Engineer: The target is an SsgA family sporulation and cell division regulator from Glycomycetaceae: MSMARSATVDIGTTMRLVAPDFATVSVRASLRYDPEDPYAVCVMFHPDGTDSDQVAWSFSRELLAKGLEEPTGIGDVRVWPWTTPRGESVALALSSPDGNALFEINRGVVQRFLRRAYSLVPRGRESGHVDLDTALTKLLAGGV

The starting design is a minibinder of 63 residues: MVKILDHNPEVEKILGYIVPVFYVEKDGKIGYRARVNGDDDELDVQETIDEAIEAAKEYLESR

A model of the two together, with the target as the first chain:
């Protein structure tokens, strides 16, 4: 029996992309969490203000959670708390071969997202949501 | 006229503040500049990250 439920977290928000001159540009985005991928969170960018042609970044849920309190991450995703004159924010730095991007996200939005994500799958209970046969099949198929 | 050259700054904890230090160009000078409070705080470009951290520390101590 398939459990194709809407038991996921999907929060729409506006992020601020930091331009080279330190001005910011508003970007529509969604924060998503799916218990079927219990260790990860997904940030989806909506470049034209719609859900079509989305750009997605997946990274560690724990990285995002730790990044609310202190600078976290050493790879292509880094998160830290950042106080601005507008209030408390969370910085999200994304790196790729094509360049680096820096975003500001309202701290309260990230906190609410994580609270809901951790309500679905508490810290330490992630392995109960992973189908071992499916995970092994992906590894043996050379999946990323 | 400040231009960020790398949008992946070093991030330092200075006197309880979390402070990004950006690699920038300002008026032809290239180097590191701390940004406190996410706005222009009139800190100068420094040649090294350590110098930028020290400048940010002095700025925060004076406020």
């Amino acid at each position: 029996m398939s459990m194709a439920r809407s038991a996921t977290v999907d929060i729409g928000t506006t992020m601020r992309l930091v331009a080279p001159d330190f001005a910011t540009v508003s970007v529509r985005a969604s924060l998503r969490y799916d218990p079927e991928d219990p260790y990860a969170v997904c940030v989806m960018f909506h470049p034209d203000g719609t859900d079509s042609d989305q750009v997605a970044w997946s990274f560690s849920r724990e990285l995002l959670a730790k990044g609310l309190e202190e600078p976290t991450g050493i790879g292509d995703v880094r998160v830290w708390p950042w106080t601005t004159p507008r209030g408390e924010s969370v910085a999200l730095a994304l790196s790729s071969p094509d360049g680096n991007a820096l975003f500001e996200i309202n701290r309260g939005v990230v906190q609410r997202f994580l609270r809901r994500a951790y309500s679905l799958v508490p810290r330490g209970r992630e392995s109960g949501h992973v189908d071992l046969d499916t995970a092994l099949t992906k590894l043996l198929a050379g999946g990323v | 006229m400040v231009k960020i050259l790398d949008h992946n700054p070093e991030v330092e904890k200075i006197l309880g503040y979390i402070v990004p230090v950006f690699y920038v160009e300002k008026d032809g000078k290239i180097g590191y500049r701390a940004r406190v409070n996410g706005d222009d705080d009139e800190l100068d470009v420094q040649e090294t990250i350590d110098e930028a951290i020290e400048a940010a520390k002095e700025y925060l101590e004076s406020r």

How does it sit?

Analyst: Every structure and binding outcome here is computed, not measured. The binder's opening loop lies along target Pro20 and Phe22, then makes hydrogen bonds: Asp6 to target Asn100, His7 to the backbone of target Val18, Asn8 to target Arg78 and Ser95, and the Pro9 backbone to target Arg78.

From the binder's strands, Val11 and Ile18 cover target Pro71 and Trp80. The binder has its own Pro20 and Phe22, both against target Trp82, with the phenylalanine also reaching target Phe22 and Leu102. Each round swaps binder residues in the parent, meaning the best design so far.

Engineer: Take leucine in place of Val11, glycine in place of Arg33 and aspartate in place of Asn37. Val11 rests on target Pro71 and Trp80, Arg33 grazes target Phe22, and Asn37 skims target Thr83 through Pro85. Good or bad for binding?

Analyst: Bad, by prediction, so the parent stays. Leu11 adds contact with target Arg78, while Gly33 makes none. Glycine may loosen its strand, but the swaps cannot be judged separately.

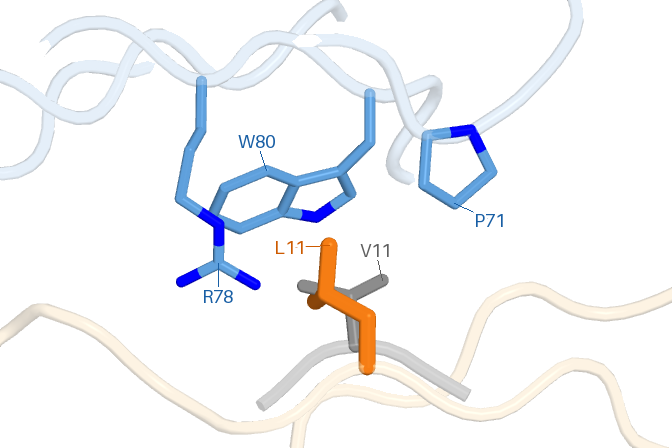
Leucine (orange) in place of Val11 (gray), with target Pro71, Arg78 and Trp80 in blue. Here and below, any dashes link polar atoms that lie close in one sampled model; the text counts only contacts that most of the models share.

Engineer: Next come tyrosine in place of His7, valine in place of Glu12 and tyrosine in place of Arg35. His7 bonds to target Val18, Glu12 has no steady partner, and Arg35 leans on target Phe22. Can these be regarded as beneficial?

Analyst: Yes, they are predicted to be beneficial, and this becomes the parent. Tyr7 loses the hydrogen bond but spreads over target Val18, Ala19, Pro20, Asn100 and Leu102, and Tyr35 meets target Phe22. Aromatic rings plausibly suit these largely nonpolar surfaces, though the credit belongs to the set.

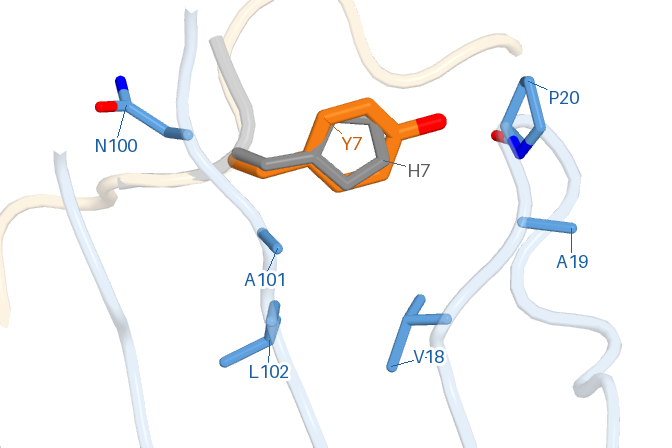
Tyrosine in place of His7, with target Val18 through Pro20 and Asn100 through Leu102.

Engineer: Consider alanine in place of Pro20, tyrosine in place of Phe22 and glutamate in place of Asp39. The proline brushes target Trp80 and Trp82, the phenylalanine sits among target Phe22, Trp82 and Leu102, and the aspartate grazes target Phe22. Could this weaken the interaction?

Analyst: Yes, the prediction is far weaker binding. No reliable pose emerges, so I can only infer that a hydroxyl is unwelcome in that greasy patch, or that the proline's shape matters.

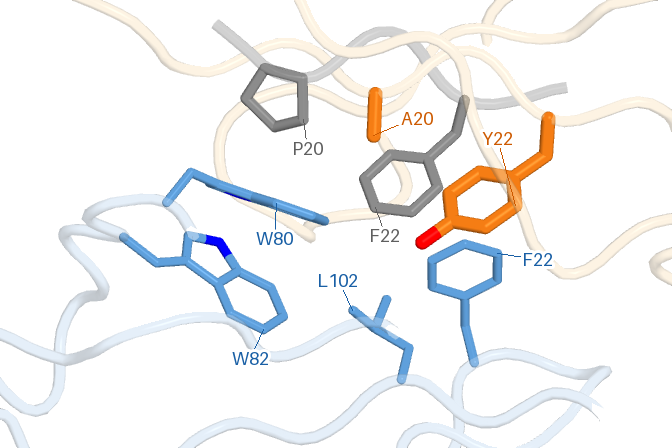
Tyrosine in place of Phe22 and alanine in place of Pro20, with target Phe22, Trp80, Trp82 and Leu102.

Engineer: Now we have leucine in place of both Arg33 and Asn37, and valine in place of Ile53. None holds a steady contact in this parent. Does the variant lose affinity?

Analyst: No, it gains predicted affinity and is carried forward. Leu33 lightly meets target Phe22, and Leu37 target Thr83. Binder Tyr35 also gains target Trp82, and binder Asp40 target Phe22, so the benefit may come from settling the neighboring loop.

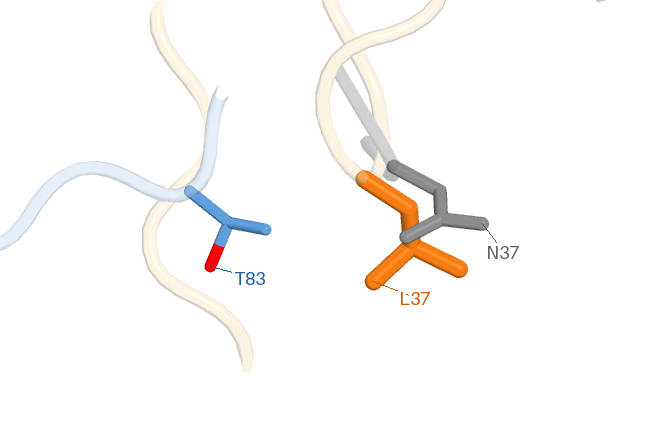
Leucine in place of Asn37, with target Thr83.

Engineer: What about serine in place of Met1 and leucine in place of Arg63? Neither chain end engages the target. Good or bad for binding?

Analyst: Good, in the prediction, and both join the parent. Neither new residue makes a lasting contact, so the interface doesn't explain the gain.

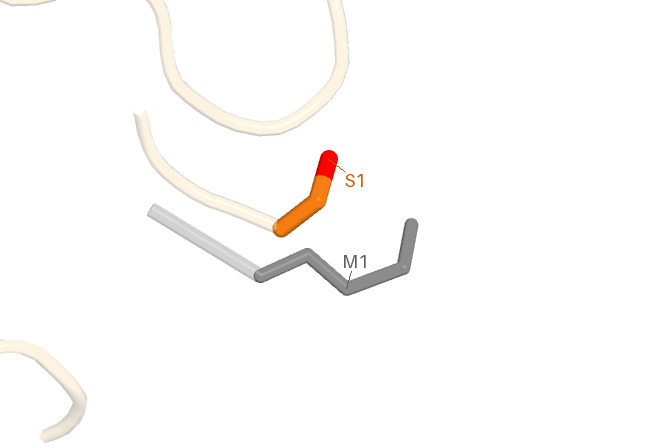
Serine in place of Met1, with no target residue close enough to draw.

Engineer: This round puts leucine in place of Lys3, tryptophan in place of Tyr7 and serine in place of Asn8. Lys3 skims target Pro20, Tyr7 covers the patch around target Val18 and Leu102, and Asn8 bonds to target Arg78. Is that beneficial for engagement?

Analyst: No, it is predicted to be strongly detrimental. Leu3 meets target Pro20 and Trp7 keeps most of the patch, but Ser8 hardly reaches target Arg78, and binder Asp6 loses its bond to target Asn100. Serine may be too short, or tryptophan's bulk may displace the loop.

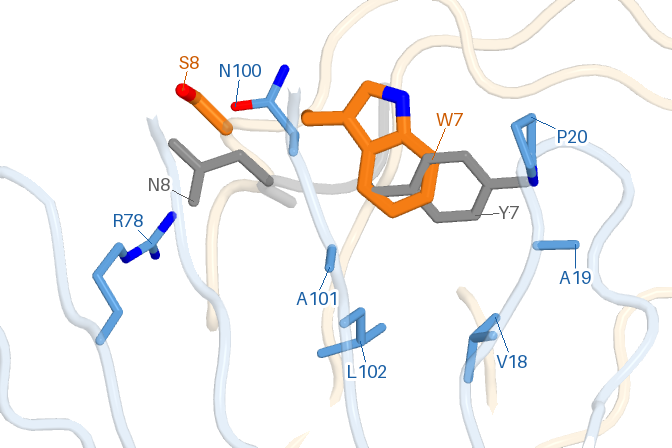
Tryptophan in place of Tyr7 and serine in place of Asn8, with target residues including Val18, Arg78 and Asn100.

Engineer: Binder Glu10 only grazes target Arg78. Could aspartate in place of Glu10 weaken the interaction?

Analyst: Unlikely; modelled binding stays similar, and the parent is kept. Aspartate retains the charge and the glancing contact, so the extra length seems unimportant.

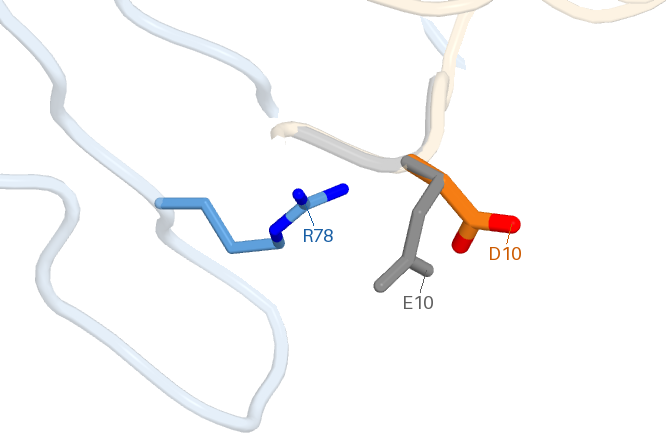
Aspartate in place of Glu10, with target Arg78.

Engineer: Take isoleucine in place of Lys3, methionine in place of Tyr7 and asparagine in place of Tyr35. Lys3 brushes target Pro20, Tyr7 covers its usual patch, and Tyr35 lies against target Phe22 and Trp82. Is affinity lost?

Analyst: No, predicted affinity is preserved, though the swaps aren't adopted. Ile3 remains peripheral, Met7 touches target Ala19, Pro20 and Asn100, and Asn35 hydrogen bonds to target Trp82. Neither ring appears indispensable when other contacts stand in.

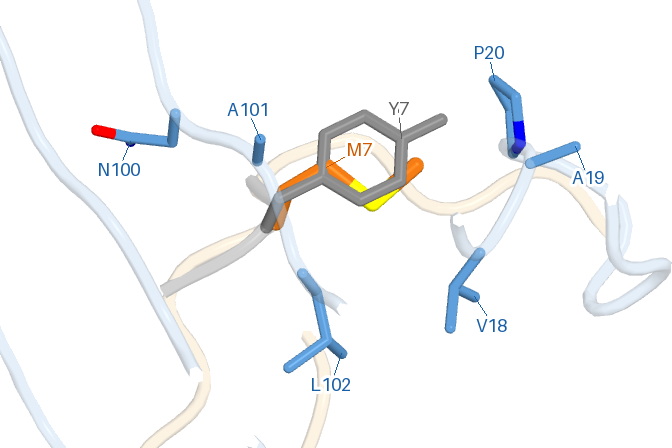
Methionine in place of Tyr7, with target residues including Ala19, Pro20 and Asn100.

Engineer: Binder Val2 rests against target Asp21 and Phe22. Good or bad for binding: arginine in place of Val2?

Analyst: Good, as computed, and it enters the parent. Arg2 keeps target Phe22 and adds a salt bridge and backbone hydrogen bonding with target Asp21. Binder Ile4 lets go of target Pro20, and binder Asp40 of target Phe22, but pairing with the acid apparently outweighs that. Here a single swap earns the credit.

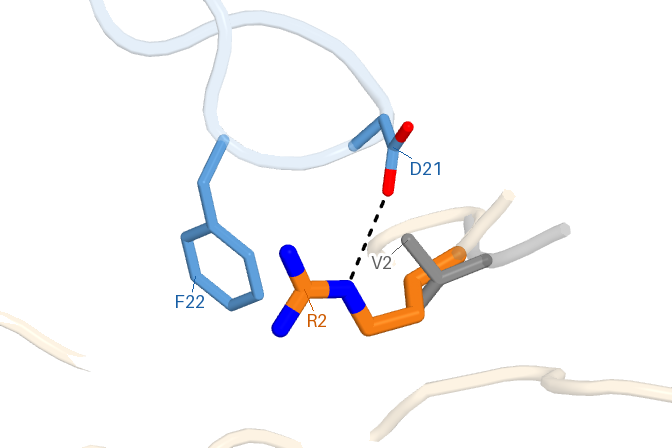
Arginine in place of Val2, with target Asp21 and Phe22.

Engineer: Binder Ile14 has no steady target contact. Can valine in place of Ile14 be regarded as beneficial?

Analyst: No, it is predicted to be inconsequential, and the parent stands. Valine also stays off the interface, and both branched side chains suit a strand.

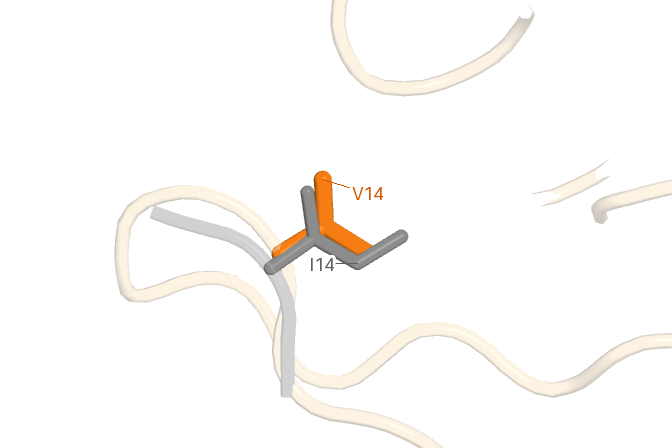
Valine in place of Ile14, with no target residue in drawing range.

Engineer: Next are isoleucine in place of Val21, valine in place of Asp40 and glutamate in place of Gln46, all currently without steady contacts. Could they weaken the interaction?

Analyst: Unlikely; binding is expected to stay similar, so the parent remains. Val40 and binder Leu33 settle against target Phe22, but binder Phe22 loses target Trp82, and binder Gly38 loses its backbone bond to target Thr83. Gains and losses may cancel.

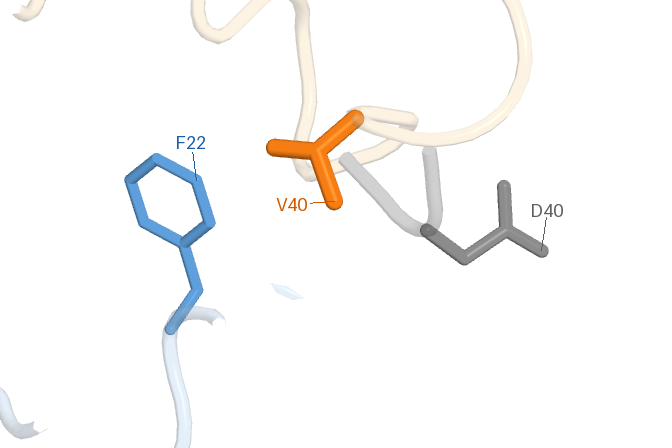
Valine in place of Asp40 beside target Phe22, with the old binder laid onto the new pose.

Engineer: Now consider glycine in place of Ser1 and aspartate in place of Tyr35. Ser1 grazes target Asp21, and Tyr35 spans target Phe22 and Trp82. Does this variant lose affinity?

Analyst: Yes, much of its predicted affinity is lost. The binder sits differently, with Gly1 free and Asp35 in a salt bridge with target Arg78. Since asparagine is tolerated at binder position 35 in another combination, negative charge beside the aromatic patch is a plausible cause. A new salt bridge need not mean a better interface.

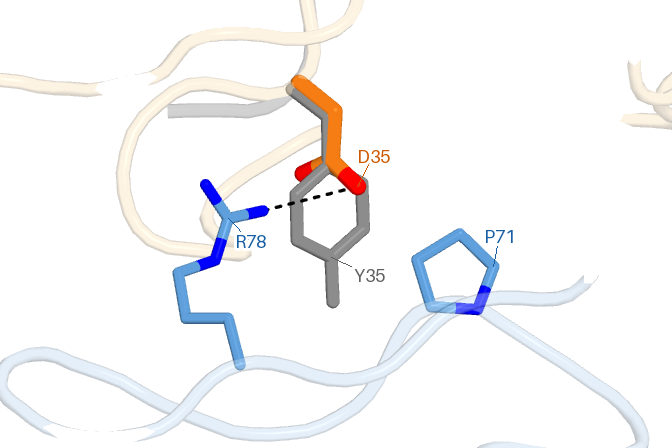
Aspartate in place of Tyr35 with target Pro71 and Arg78, the old binder laid onto the new pose.

Engineer: Suppose we have glutamine in place of Glu10, phenylalanine in place of Pro20 and methionine in place of Asp39. Glu10 skims target Arg78, the proline nestles against target Trp80 and Trp82, and Asp39 is unengaged. Good or bad?

Analyst: Very bad for predicted binding, with no dependable pose to inspect. Both rounds replacing binder Pro20 fare this way, suggesting that its compact ring suits the tryptophans, although both also change binder Asp39 and another residue.

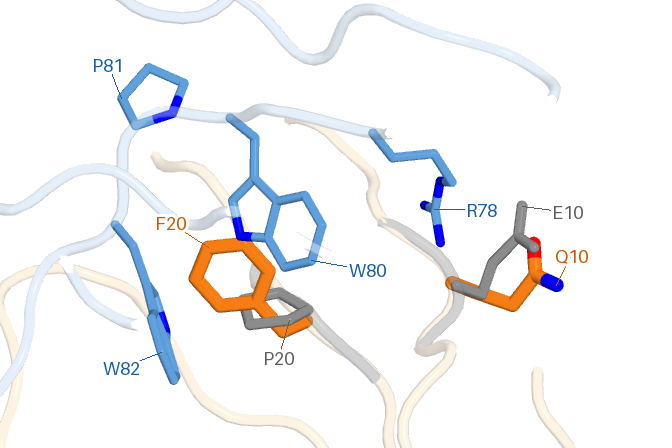
Phenylalanine in place of Pro20 and glutamine in place of Glu10, laid onto the parent's pose by target Arg78, Trp80 and Trp82.

Engineer: Then come glutamate in place of Asp6, aspartate in place of Glu10 and asparagine in place of Leu37. Asp6 bonds to target Asn100, while the others brush target Arg78 and Thr83, respectively. Can these count as beneficial?

Analyst: No, they are computed to be highly detrimental. Glu6 loses the bond, and although Asn37 contacts target Thr83, binder Gly38 no longer bonds there. Asp10 is neutral alone, so suspicion falls on the other swaps. Even an extra methylene can misplace a hydrogen bonding group.

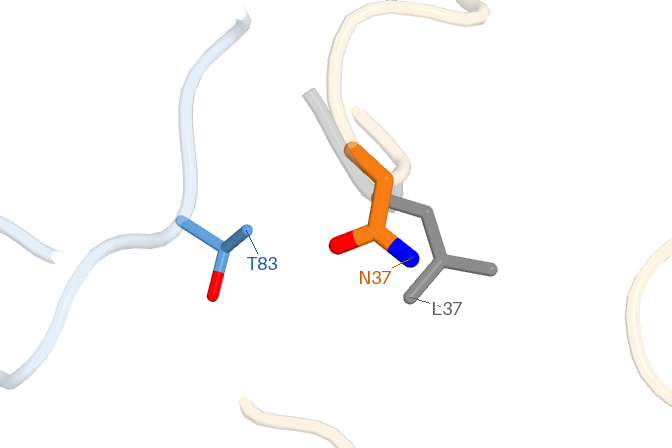
Asparagine in place of Leu37, with target Thr83.

Engineer: How about asparagine in place of Ser1 and histidine in place of Ile18? Ser1 just reaches target Asp21, and Ile18 covers target Pro71, Trp80 and Pro81. Could that weaken the interaction?

Analyst: Yes, it is expected to weaken it greatly. The pose shifts, with His18 against target Pro81 and Trp82 and bonded through backbone to target Thr83. Asn1 is unengaged, and binder Arg2 loses its salt bridge. Polar histidine may be a poor match for isoleucine's hydrophobic site.

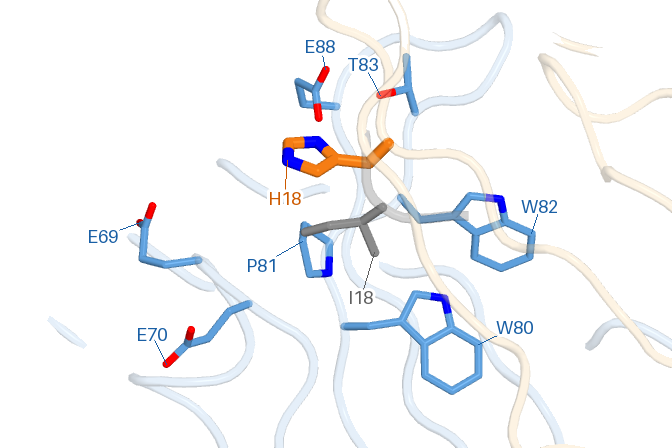
Histidine in place of Ile18, with target residues including Trp80, Pro81, Trp82 and Thr83.

Engineer: Take proline in place of Val11, glutamine in place of Phe22 and tyrosine in place of Leu33. The valine meets target Pro71 and Trp80, the phenylalanine meets target Phe22, Trp82 and Leu102, and the leucine grazes target Phe22. Does affinity drop?

Analyst: Yes, predicted affinity drops sharply. In a different pose, Pro11 meets target Leu102, Gln22 scarcely reaches target Pro71, and Tyr33 has no partner. Proline may disrupt the strand, while glutamine removes a central hydrophobic ring.

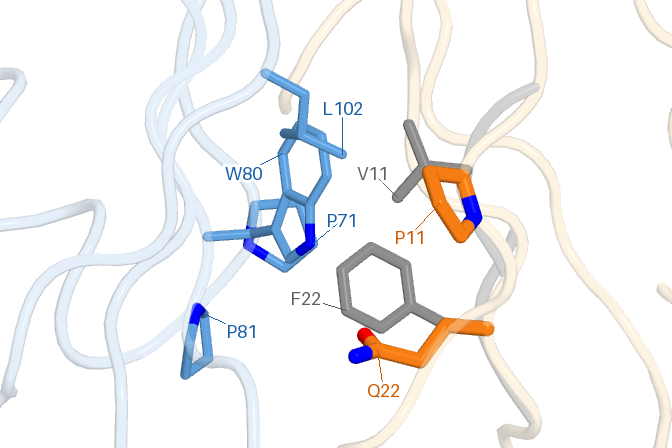
Proline in place of Val11 and glutamine in place of Phe22, with target Pro71, Trp80 and Leu102 and the old binder laid onto the new pose.

Engineer: This round has histidine in place of Tyr7, threonine in place of Leu33 and lysine in place of Asp39. Tyr7 covers the patch around target Val18 and Leu102, Leu33 skims target Phe22, and Asp39 is free. Good or bad for binding?

Analyst: Bad, by a wide predicted margin. The binder shifts, taking His7 to target Pro81, Trp82 and Thr83 and breaking binder Arg2's bonds to target Asp21. Thr33 and Lys39 hold no contacts. Histidine fits the original site in the starting design, so the combination may be responsible.

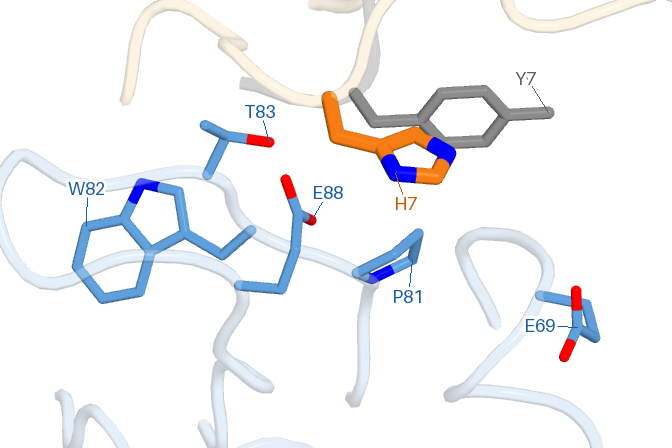
Histidine in place of Tyr7, with target Pro81, Trp82 and Thr83 and the old binder laid onto the new pose.

Engineer: Binder Ala34 makes no lasting target contact. Is proline in place of Ala34 beneficial for engagement?

Analyst: No, the prediction makes it inconsequential, and it isn't kept. Pro34 also stays clear of the target. Proline often disturbs strands, but this position seems to tolerate it.

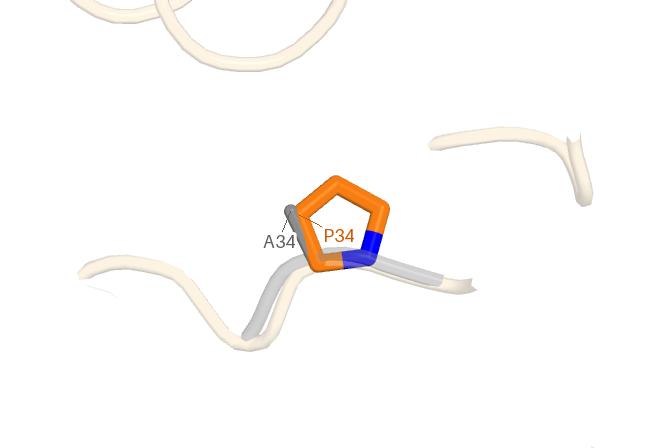
Proline in place of Ala34, with no target residue near enough to show.

Engineer: Consider aspartate in place of Tyr7 and isoleucine in place of Pro9. Tyr7 touches target Val18, Ala19 and Asn100 through Leu102, while Pro9 rests on target Trp80 and bonds through its backbone to target Arg78. Could these weaken the interaction?

Analyst: Yes, severely, according to the prediction, and no trustworthy pose remains. A charge on that mostly nonpolar patch could be costly, as could losing proline's restraint on the loop.

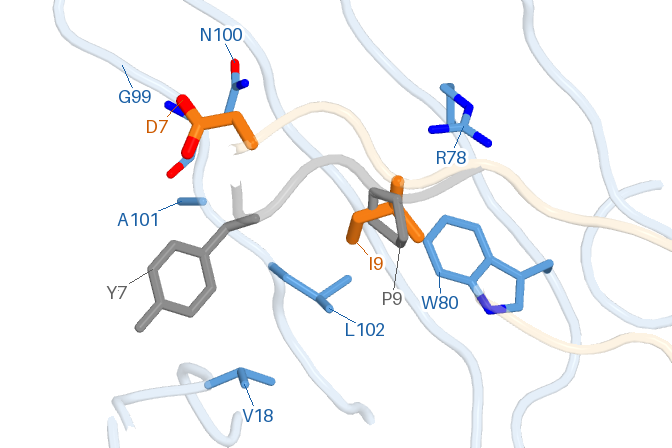
Aspartate in place of Tyr7 and isoleucine in place of Pro9, laid onto the parent's pose near target Val18, Arg78, Trp80 and Leu102.

Engineer: Which design comes out best overall?

Analyst: The parent that acquires Arg2: SRKILDYNPEVVKILGYIVPVFYVEKDGKIGYLAYVLGDDDELDVQETIDEAVEAAKEYLESL

It also carries Ser1, Tyr7, Val12, Leu33, Tyr35, Leu37, Val53 and Leu63. Its predicted binding is far better than the starting design's, and its interface is modelled with confidence.

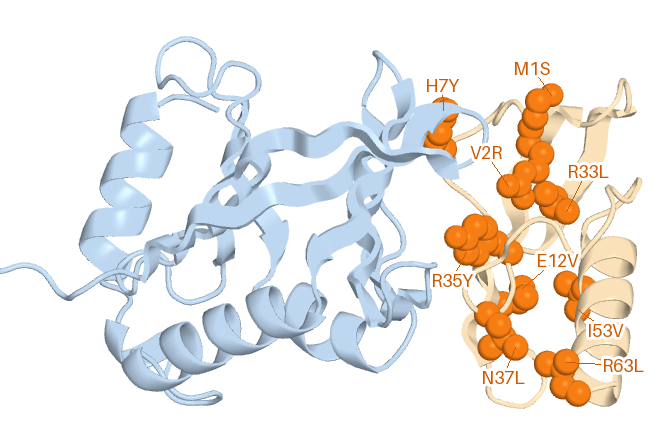
The final complex, with the target pale blue, the binder pale orange and side chains that differ from the start as orange spheres.

Engineer: So what does this target want from a binder?

Analyst: The predictions favor nonpolar cover for target Phe22, Pro71, Trp80, Trp82 and Leu102. On the binder, that means branched side chains at Ile4, Val11 and Ile18, compact rings at Pro9 and Pro20, and an aromatic at Phe22. Tyrosine suits binder positions 7 and 35, though methionine and asparagine, respectively, are tolerated together.

Around that core, they favor well-placed polar partners: binder Arg2 for target Asp21, binder Asp6 for target Asn100, binder Asn8 for target Arg78 and Ser95, and the binder's Gly38 backbone for target Thr83. Arg2 is the only gain isolated by a single swap.

They disfavor designs with acids at binder position 7 or 35, more polar residues at 18 or 22, altered reach at 6 or 8, or either interface proline replaced. Those warnings come from grouped swaps, so each marks a likely risk whose individual cost is unknown.